Matching a helical minibinder to a CULT domain protein

A surface that mixes greasy side chains with charges and exposed backbone sets a binder two tasks: it must cover the nonpolar groups, and it must find partners for any polar groups it shields from water. The site considered here, on a CULT domain-containing protein from a Limisphaerales bacterium, is such a surface, built largely from loops. All structures and binding outcomes below come from computation, not measurement.

The target sequence is: MATFWYQYSTPKPVPAPLARLSSPPQDETWLCSWCLNHVADEMDRFTISGADELTFVNPAGKRFKIITFKRAPGCAQRGAPTFKQTWFPGFAWTYSVCRRCGTQLGWKYLGHGEFYGLIKDRLVRGSLVWN

The starting minibinder, 94 residues long, is: SDEEAKRSAEIIIRRIFDMAEENPEGSRRGLIAEIKRIAEWLKKQIGKISTKFLRRRARALYELFEENKEELAKYFSEEELEEIRRVLKELMNL

Here is the predicted structure of the unmutated complex.
């Protein structure tokens, strides 16, 4: 009889409560929390792995809540792309900073396409702060 | 709203602590210059951004600086804290 190996599968995700699944309107804007510069739009939001946001921890133990965008025209990039400690296998990254004030808002990812992972706590919604 | 201005202020002070902790010896003058530059930019955005939101966020942040002054003093001199307080007072009086 041949040797038979079972491997533990990762635990299945627990379904999110329905009451917490609302999304911002498609015409919502996202601003830098520091200088309120317009950096991205909700219409360019997308999800990875079906999650509204993703949480990662860097090597220093700092926790980041990330939301992802196909475009972030209010951001500028800093540094050369690198694969070191990337959170998205197959994607190199650069720092993404606010184009107006220079504060780091997240990272730009480059691979079989490109996208931006922006730190949700460093953004505010424009509808909550504009006239 | 008051809640969004307060939440935004809490995010800002948390980031100030994080930046000070990451660079305990090197970045305070640069950080203060950045705060001043951001405040001048925000004043130029008054017609677009709610003046009420800016005033309320500045007040909430001022109060957070007072509530946390002993911890902030581990990273900032009193002169540096007073520079930041002056910027916040200007924004509170828009």
């Amino acid at each position: 009889m041949a040797t038979f190996w079972y491997q533990y599968s990762t635990p299945k995700p627990v379904p999110a409560p329905l009451a917490r699944l609302s999304s911002p309107p498609q015409d919502e804007t996202w601003l830098c929390s520091w200088c309120l510069n317009h950096v991205a739009d909700e219409m360019d939001r997308f999800t990875i792995s079906g999650a509204d946001e993703l949480t990662f921890v860097n090597p220093a133990g700092k926790r980041f809540k990330i939301i992802t965008f196909k475009r972030a025209p209010g951001c500028a990039q800093r540094g050369a792309p690198t694969f070191k400690q990337t959170w998205f296998p197959g994607f190199a990254w650069t720092y993404s900073v606010c184009r107006r004030c220079g504060t780091q808002l997240g990272w730009k990812y480059l691979g079989h396409g490109e996208f931006y992972g922006l730190i949700k706590d460093r953004l505010v919604r424009g509808s909550l702060v504009w006239n | 709203s008051d809640e969004e201005a307060k939440r935004s202020a809490e995010i800002i002070i948390r980031r100030i602590f994080d930046m000070a902790e990451e660079n305990p010896e090197g970045s305070r003058r640069g950080l203060i210059a950045e705060i001043k530059r951001i405040a001048e930019w925000l004043k130029k955005q008054i017609g677009k951004i709610s003046t009420k939101f800016l005033r309320r966020r500045a007040r909430a942040l001022y109060e957070l600086f007072e509530e946390n002054k002993e911890e902030l003093a581990k990273y900032f001199s009193e002169e540096e804290l007073e520079e930041i307080r002056r910027v916040l007072k200007e924004l509170m009086n828009l």

In the starting model, binder helices 1 and 2 meet target Trp34, while helices 2 and 3 reach target Cys35 and Leu36. The loop after helix 2 runs alongside the target's C-terminus. This design is the first lead, and each round makes replacements in the current lead and is judged against it.

Round 1 introduces Trp41Glu + Arg57Tyr, which is strongly disfavored by the calculation. In the lead, Trp41 of helix 2 rests against target Arg100 and hydrogen-bonds to the backbone of target Cys35. Arg57 of helix 3 bonds to the backbone of target Ser33 and Trp34. Glutamate lacks the broad ring of tryptophan, and tyrosine cannot copy the spread of hydrogen-bond donors on arginine. The variant has no reliable docked position, and either loss could be responsible. The lead stands.

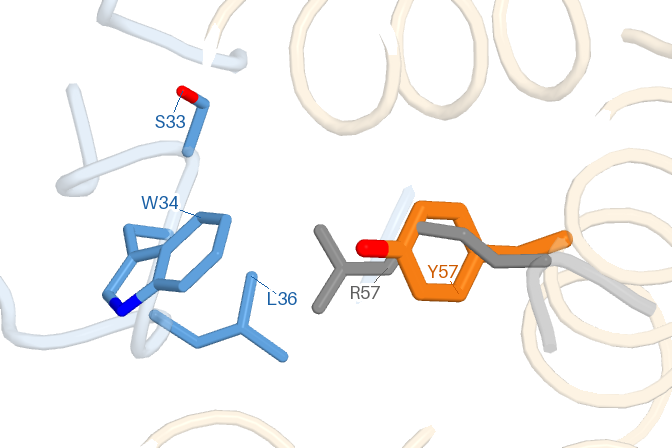
Arg57Tyr near target Ser33, Trp34 and Leu36, with the old side chain in gray, the new one in orange and target residues in blue. These views use one predicted model apiece and draw its polar contacts as dashes; the text counts only contacts that most of the models share.

Round 2 tries Leu42Phe + Arg57Asp, and the pair badly underperforms in silico. Leu42 of helix 2 normally covers target Cys35 and Leu36. Phenylalanine keeps that nonpolar character, whereas aspartate is short and cannot donate hydrogen bonds to backbone carbonyls. That makes position 57 the likelier culprit, although no dependable complex emerges to confirm it. Neither replacement is kept.

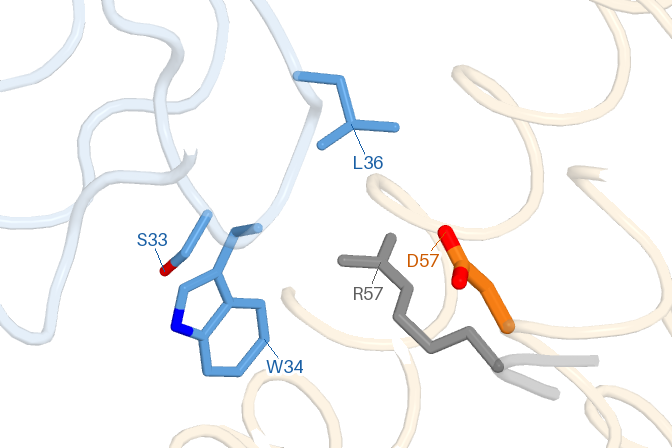
Arg57Asp laid onto the earlier design's pose, beside target Ser33, Trp34 and Leu36.

In round 3, Ile16Arg + Glu22Met + Glu34Asn is predicted to destabilize the complex severely. On helix 1, Ile16 had touched target Trp34 and Glu22 had formed a salt bridge with target Lys62, while Glu34 of helix 2 only grazed target Cys101 and Gly102. Putting a charge into a nonpolar contact and removing an ion pair are both plausible costs, but the variant cannot be placed with confidence. It is set aside.

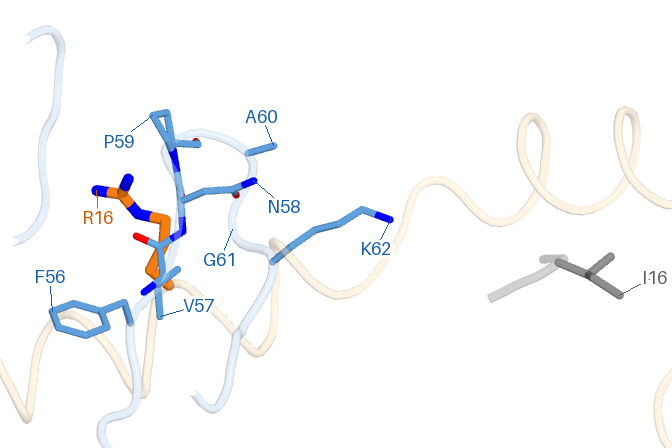
Ile16Arg laid onto the earlier design's pose, with the target stretch from Phe56 to Lys62.

Round 4 makes Asp18Glu + Glu34Ser, and the predicted effect is positive. Asp18 of helix 1 paired with target Lys62 alone; glutamate, one methylene longer, reaches target Arg122 as well. Binder Ser34 has no persistent contact, and binder Arg37 loses its bond to the backbone of target Arg100. The extended salt bridging is an attractive explanation, though the replacements are not tested separately. Both enter the current lead.

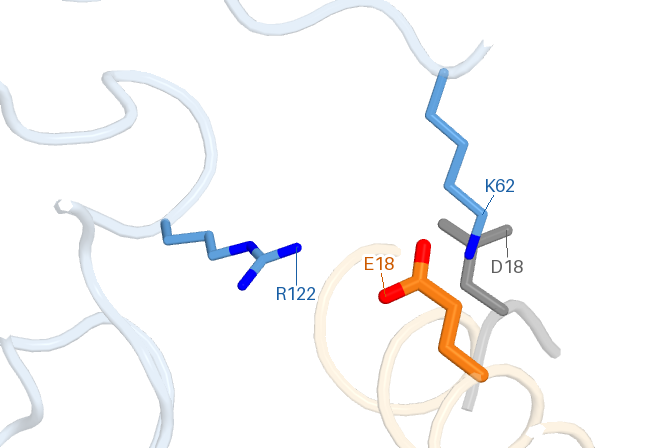
Asp18Glu with target Lys62 and Arg122.

Round 5 tests Arg7Glu, which is predicted to be harmful. Neither side chain at this helix 1 position makes lasting contact with the target, so the contacts do not explain the result. Arg7 stays.

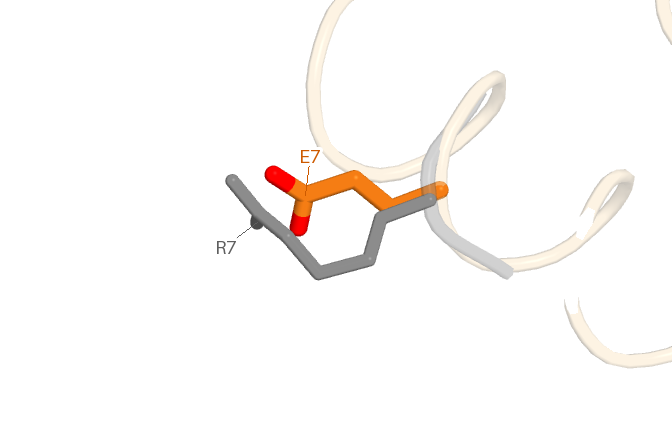
Arg7Glu, with no target residue close enough to be drawn.

For Phe53Leu + Arg57Lys, in round 6, the predicted effect is strongly negative. Phe53 of helix 3 had lain against target Leu36 and Val129. Leucine preserves hydrophobicity and lysine preserves charge, yet the model finds no convincing way to dock the variant. The aromatic ring, the shape of the guanidinium group, or both may be needed. The lead is unchanged.

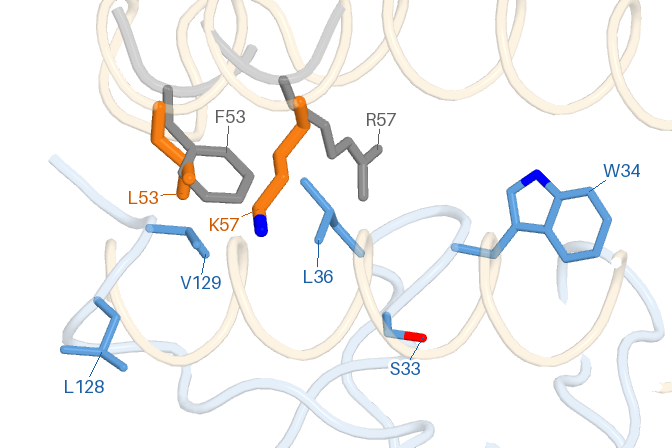
Phe53Leu + Arg57Lys laid onto the earlier design's pose, with target Ser33, Trp34, Leu36, Leu128 and Val129.

Round 7 makes Glu18Gln, and the variant underperforms in silico. Glutamine has nearly the shape of glutamate but no charge. The salt bridges to target Lys62 and Arg122 give way to a glancing touch on Lys62, and a new contact between binder Glu4 and target Val124 does not compensate. This comparison suggests that the charge itself matters, and Glu18 is retained.

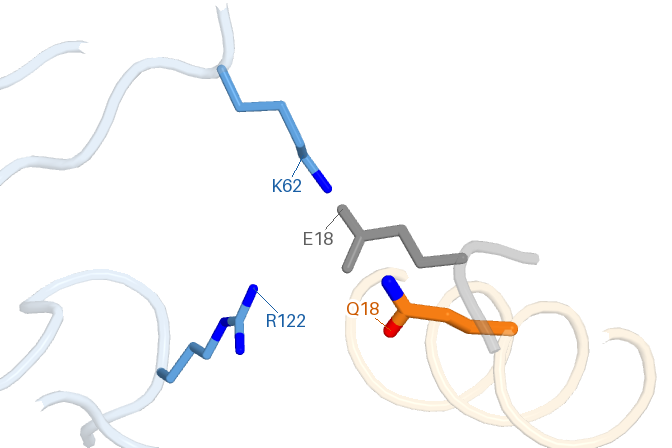
Glu18Gln beside target Lys62 and Arg122.

In round 8, Ile11Asn + Ile38Asn + Ser77Thr is favored by the calculation. Ile11 of helix 1 had only brushed target Ser33 and Asp121, whereas Asn11 sits against Asp121 and hydrogen-bonds to its backbone. On helix 2, Asn38 gives up isoleucine's contact with target Cys101, stays against target Trp34 and Cys35, and bonds to the Trp34 backbone, which binder Arg57 releases. Thr77, in a loop, has no stable target contact. Small amides probably suit these exposed backbone groups, but no single replacement can be credited. All three are carried forward.

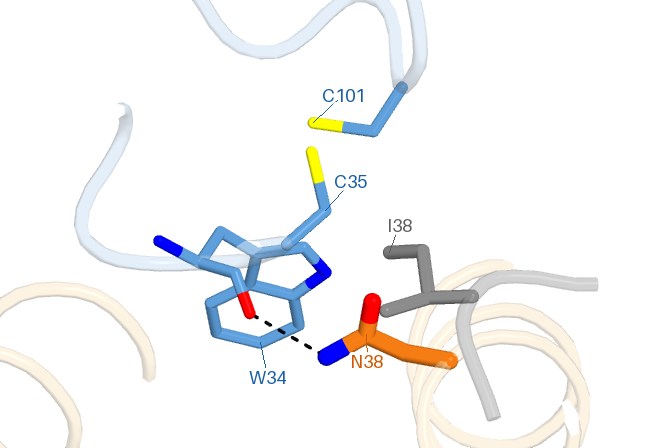
Ile38Asn with target Trp34, Cys35 and Cys101.

Round 9 applies Leu42Phe alone, and it is predicted to stabilize the complex. In the current lead, Leu42 reaches only target Leu36; the larger ring spans Cys35 too. This coverage appears to outweigh the loss of hydrogen bonds from binder Trp41 to target Cys35 and from binder Ile49 to target Asn131. The result also points toward Arg57Asp as the problem in round 2, although the background has since changed. Phe42 joins the lead.

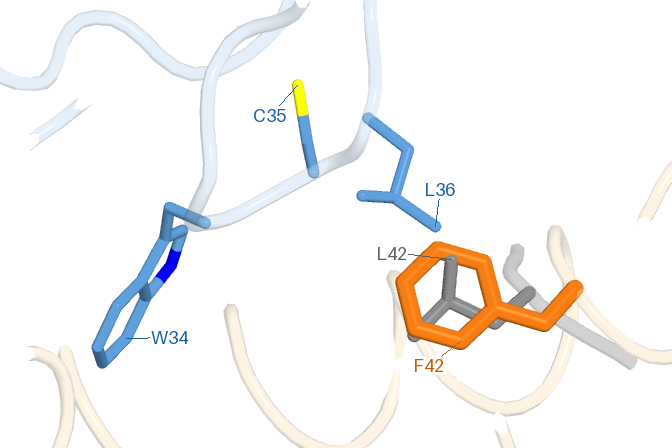
Leu42Phe with target Trp34, Cys35 and Leu36.

Round 10 combines Met19Thr + Leu31Gln + Ile49Met and is predicted to be harmless, with no clear gain. Met19 of helix 1 and Leu31 of helix 2 both bordered target Trp34; threonine loses that contact and glutamine scarcely keeps it. In the loop, Met49 preserves the contacts with target Leu36, Val129 and Trp130 and adds a backbone bond to target Asn131. Losses and gains may cancel, or each may be small. The current lead remains.

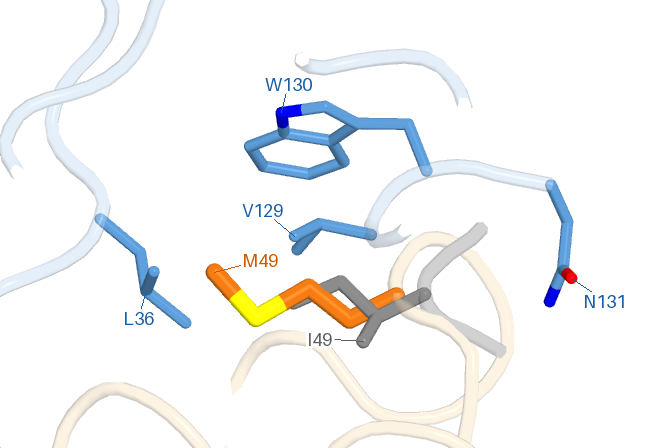
Ile49Met among target Leu36, Val129, Trp130 and Asn131.

Ala5Ile, in round 11, outperforms the lead in silico. Alanine near the start of helix 1 had no regular contact, but isoleucine reaches target Leu128, probably burying more nonpolar surface. Elsewhere, binder Arg15 gains a bond to target Thr103 and binder Phe53 gains contact with target Leu36, while binder Ser34 and Ile49 slip off target Trp34 and Val129, respectively. Ile5 is adopted.

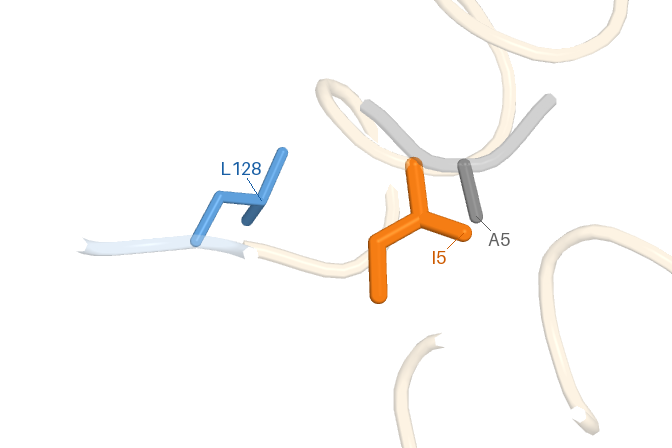
Ala5Ile beside target Leu128.

Round 12 introduces Ser50Leu, which is disfavored by the calculation. Ser50, in the binder loop, made a backbone-to-backbone hydrogen bond with target Val129. Leucine instead leans on target Trp130, and that bond disappears along with those from the backbones of binder Gly47 and Lys48 to target Asn131. The bulkier side chain seems to push the loop out of alignment, so Ser50 is kept.

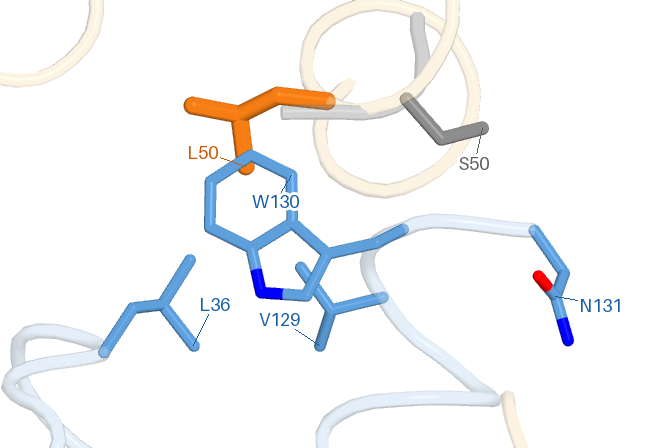
Ser50Leu with target Leu36, Val129, Trp130 and Asn131.

In round 13, Asn38Trp + Phe42Ala + Arg57Ser is predicted to be very harmful. Trp38 keeps the bond to the target Trp34 backbone and the contact with target Cys35. Ala42, however, no longer covers target Cys35 and Leu36, and Ser57 loses the bond to the target Ser33 backbone. Binder Trp41 picks up contacts with target Leu36 and Trp130, but the two shortened side chains probably cost far more. The variant is dropped.

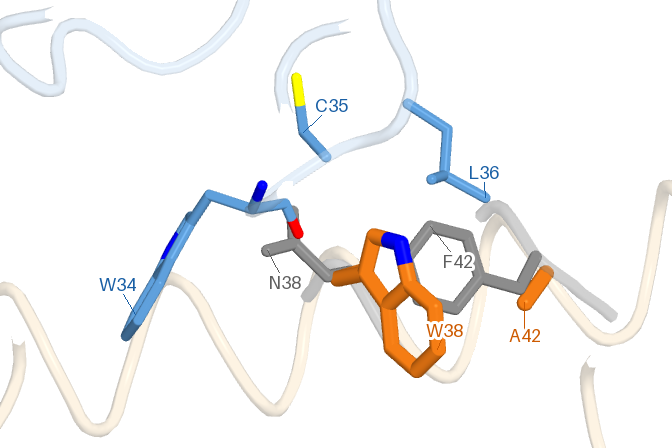
Asn38Trp + Phe42Ala with target Trp34, Cys35 and Leu36.

Round 14 tests Arg15Leu + Phe53Pro, which underperforms in silico by a wide margin. Leu15 on helix 1 still touches target Trp34 and Arg122 and removes a close approach of like charges, but it cannot hydrogen-bond to target Thr103. Phe53 had spanned target Leu36, Val124, Leu128 and Val129, while proline barely reaches Leu128 and may distort helix 3. Losing the ring is a likely cause, though it is not isolated. The lead holds.

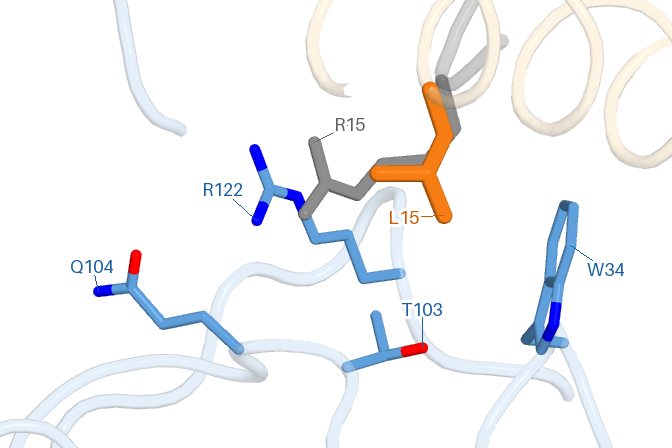
Arg15Leu with target Trp34, Thr103, Gln104 and Arg122.

Round 15 makes Asn38Asp + Trp41Tyr + Ala58Gly, and the predicted effect is negative. Asp38 still hydrogen-bonds to target Trp34, but no longer to its backbone, and Tyr41 keeps the contact with target Arg100. Position 58 lies off the interface, although glycine could loosen helix 3. Binder Ile12, Arg15 and Ile35 also lose interactions with target Ser33, Thr103 and Trp34, respectively, suggesting a poorer fit overall. None of the replacements is retained.

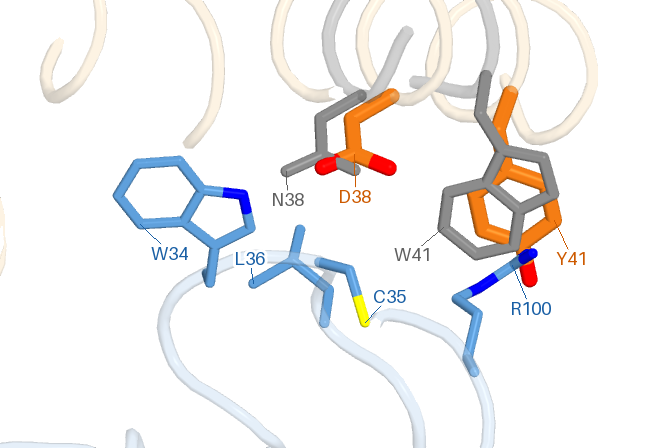
Asn38Asp + Trp41Tyr with target Trp34, Cys35, Leu36 and Arg100.

In round 16, Ile12Ser + Leu31Phe is predicted to destabilize the complex. Ile12 of helix 1 had pressed against target Ser33 and Trp34, whereas serine hardly reaches Trp34. Phe31 touches Trp34 as leucine did, but binder Ile35 loses contact with it. The nonpolar enclosure of the indole probably suffers, and the lead is left as it was.

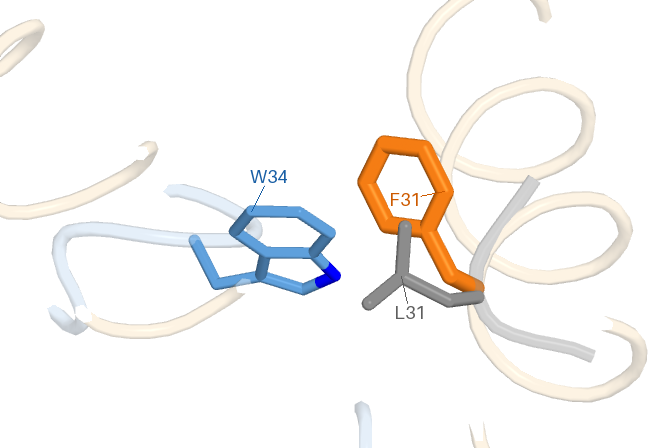
Leu31Phe beside target Trp34.

The best design overall is the lead from round 11, carrying Ala5Ile + Ile11Asn + Asp18Glu + Glu34Ser + Ile38Asn + Leu42Phe + Ser77Thr. It far outperforms the starting design in silico, and its interface is predicted with confidence.

Its sequence is: SDEEIKRSAENIIRRIFEMAEENPEGSRRGLIASIKRNAEWFKKQIGKISTKFLRRRARALYELFEENKEELAKYFTEEELEEIRRVLKELMNL

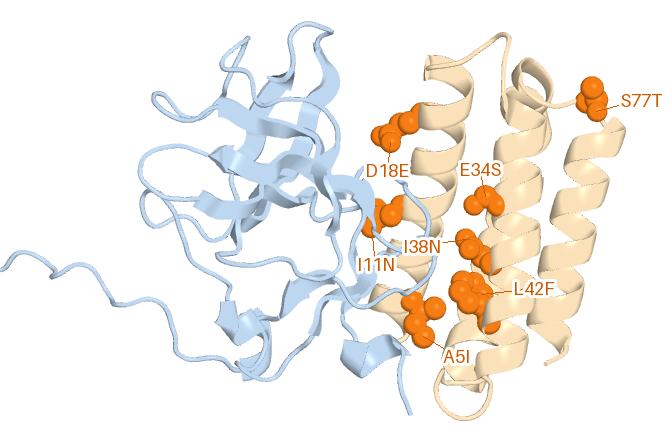
The final complex, with the target in pale blue, the binder in pale orange and side chains that differ from the start as orange spheres.

The predictions favor a binder that surrounds target Trp34 with nonpolar side chains, notably Ile12, Ile16 and Ile35; the combined change at Met19 and Leu31 is tolerated. They favor Phe42 over target Cys35 and Leu36, Phe53 across the patch formed by target Leu36, Val124, Leu128 and Val129, and Ile5 against target Leu128. Binder Trp41 supplies a ring against target Arg100.

Among polar groups, the calculations favor a carboxylate at binder position 18, with glutamate reaching target Lys62 and Arg122 and Glu22 also pairing with Lys62. In the preferred design, binder Asn11, Asn38 and Arg57 bond to the target backbone at Asp121, Trp34 and Ser33, and a small residue at position 50 lets the loop pair with target Val129 and Asn131. The changes to avoid, by these predictions, are neutralizing Glu18, putting leucine at position 50 and reversing the charge of Arg7. Replacing Arg57 or Phe53 also looks risky: every variant that does so is strongly disfavored, although each carries other replacements too.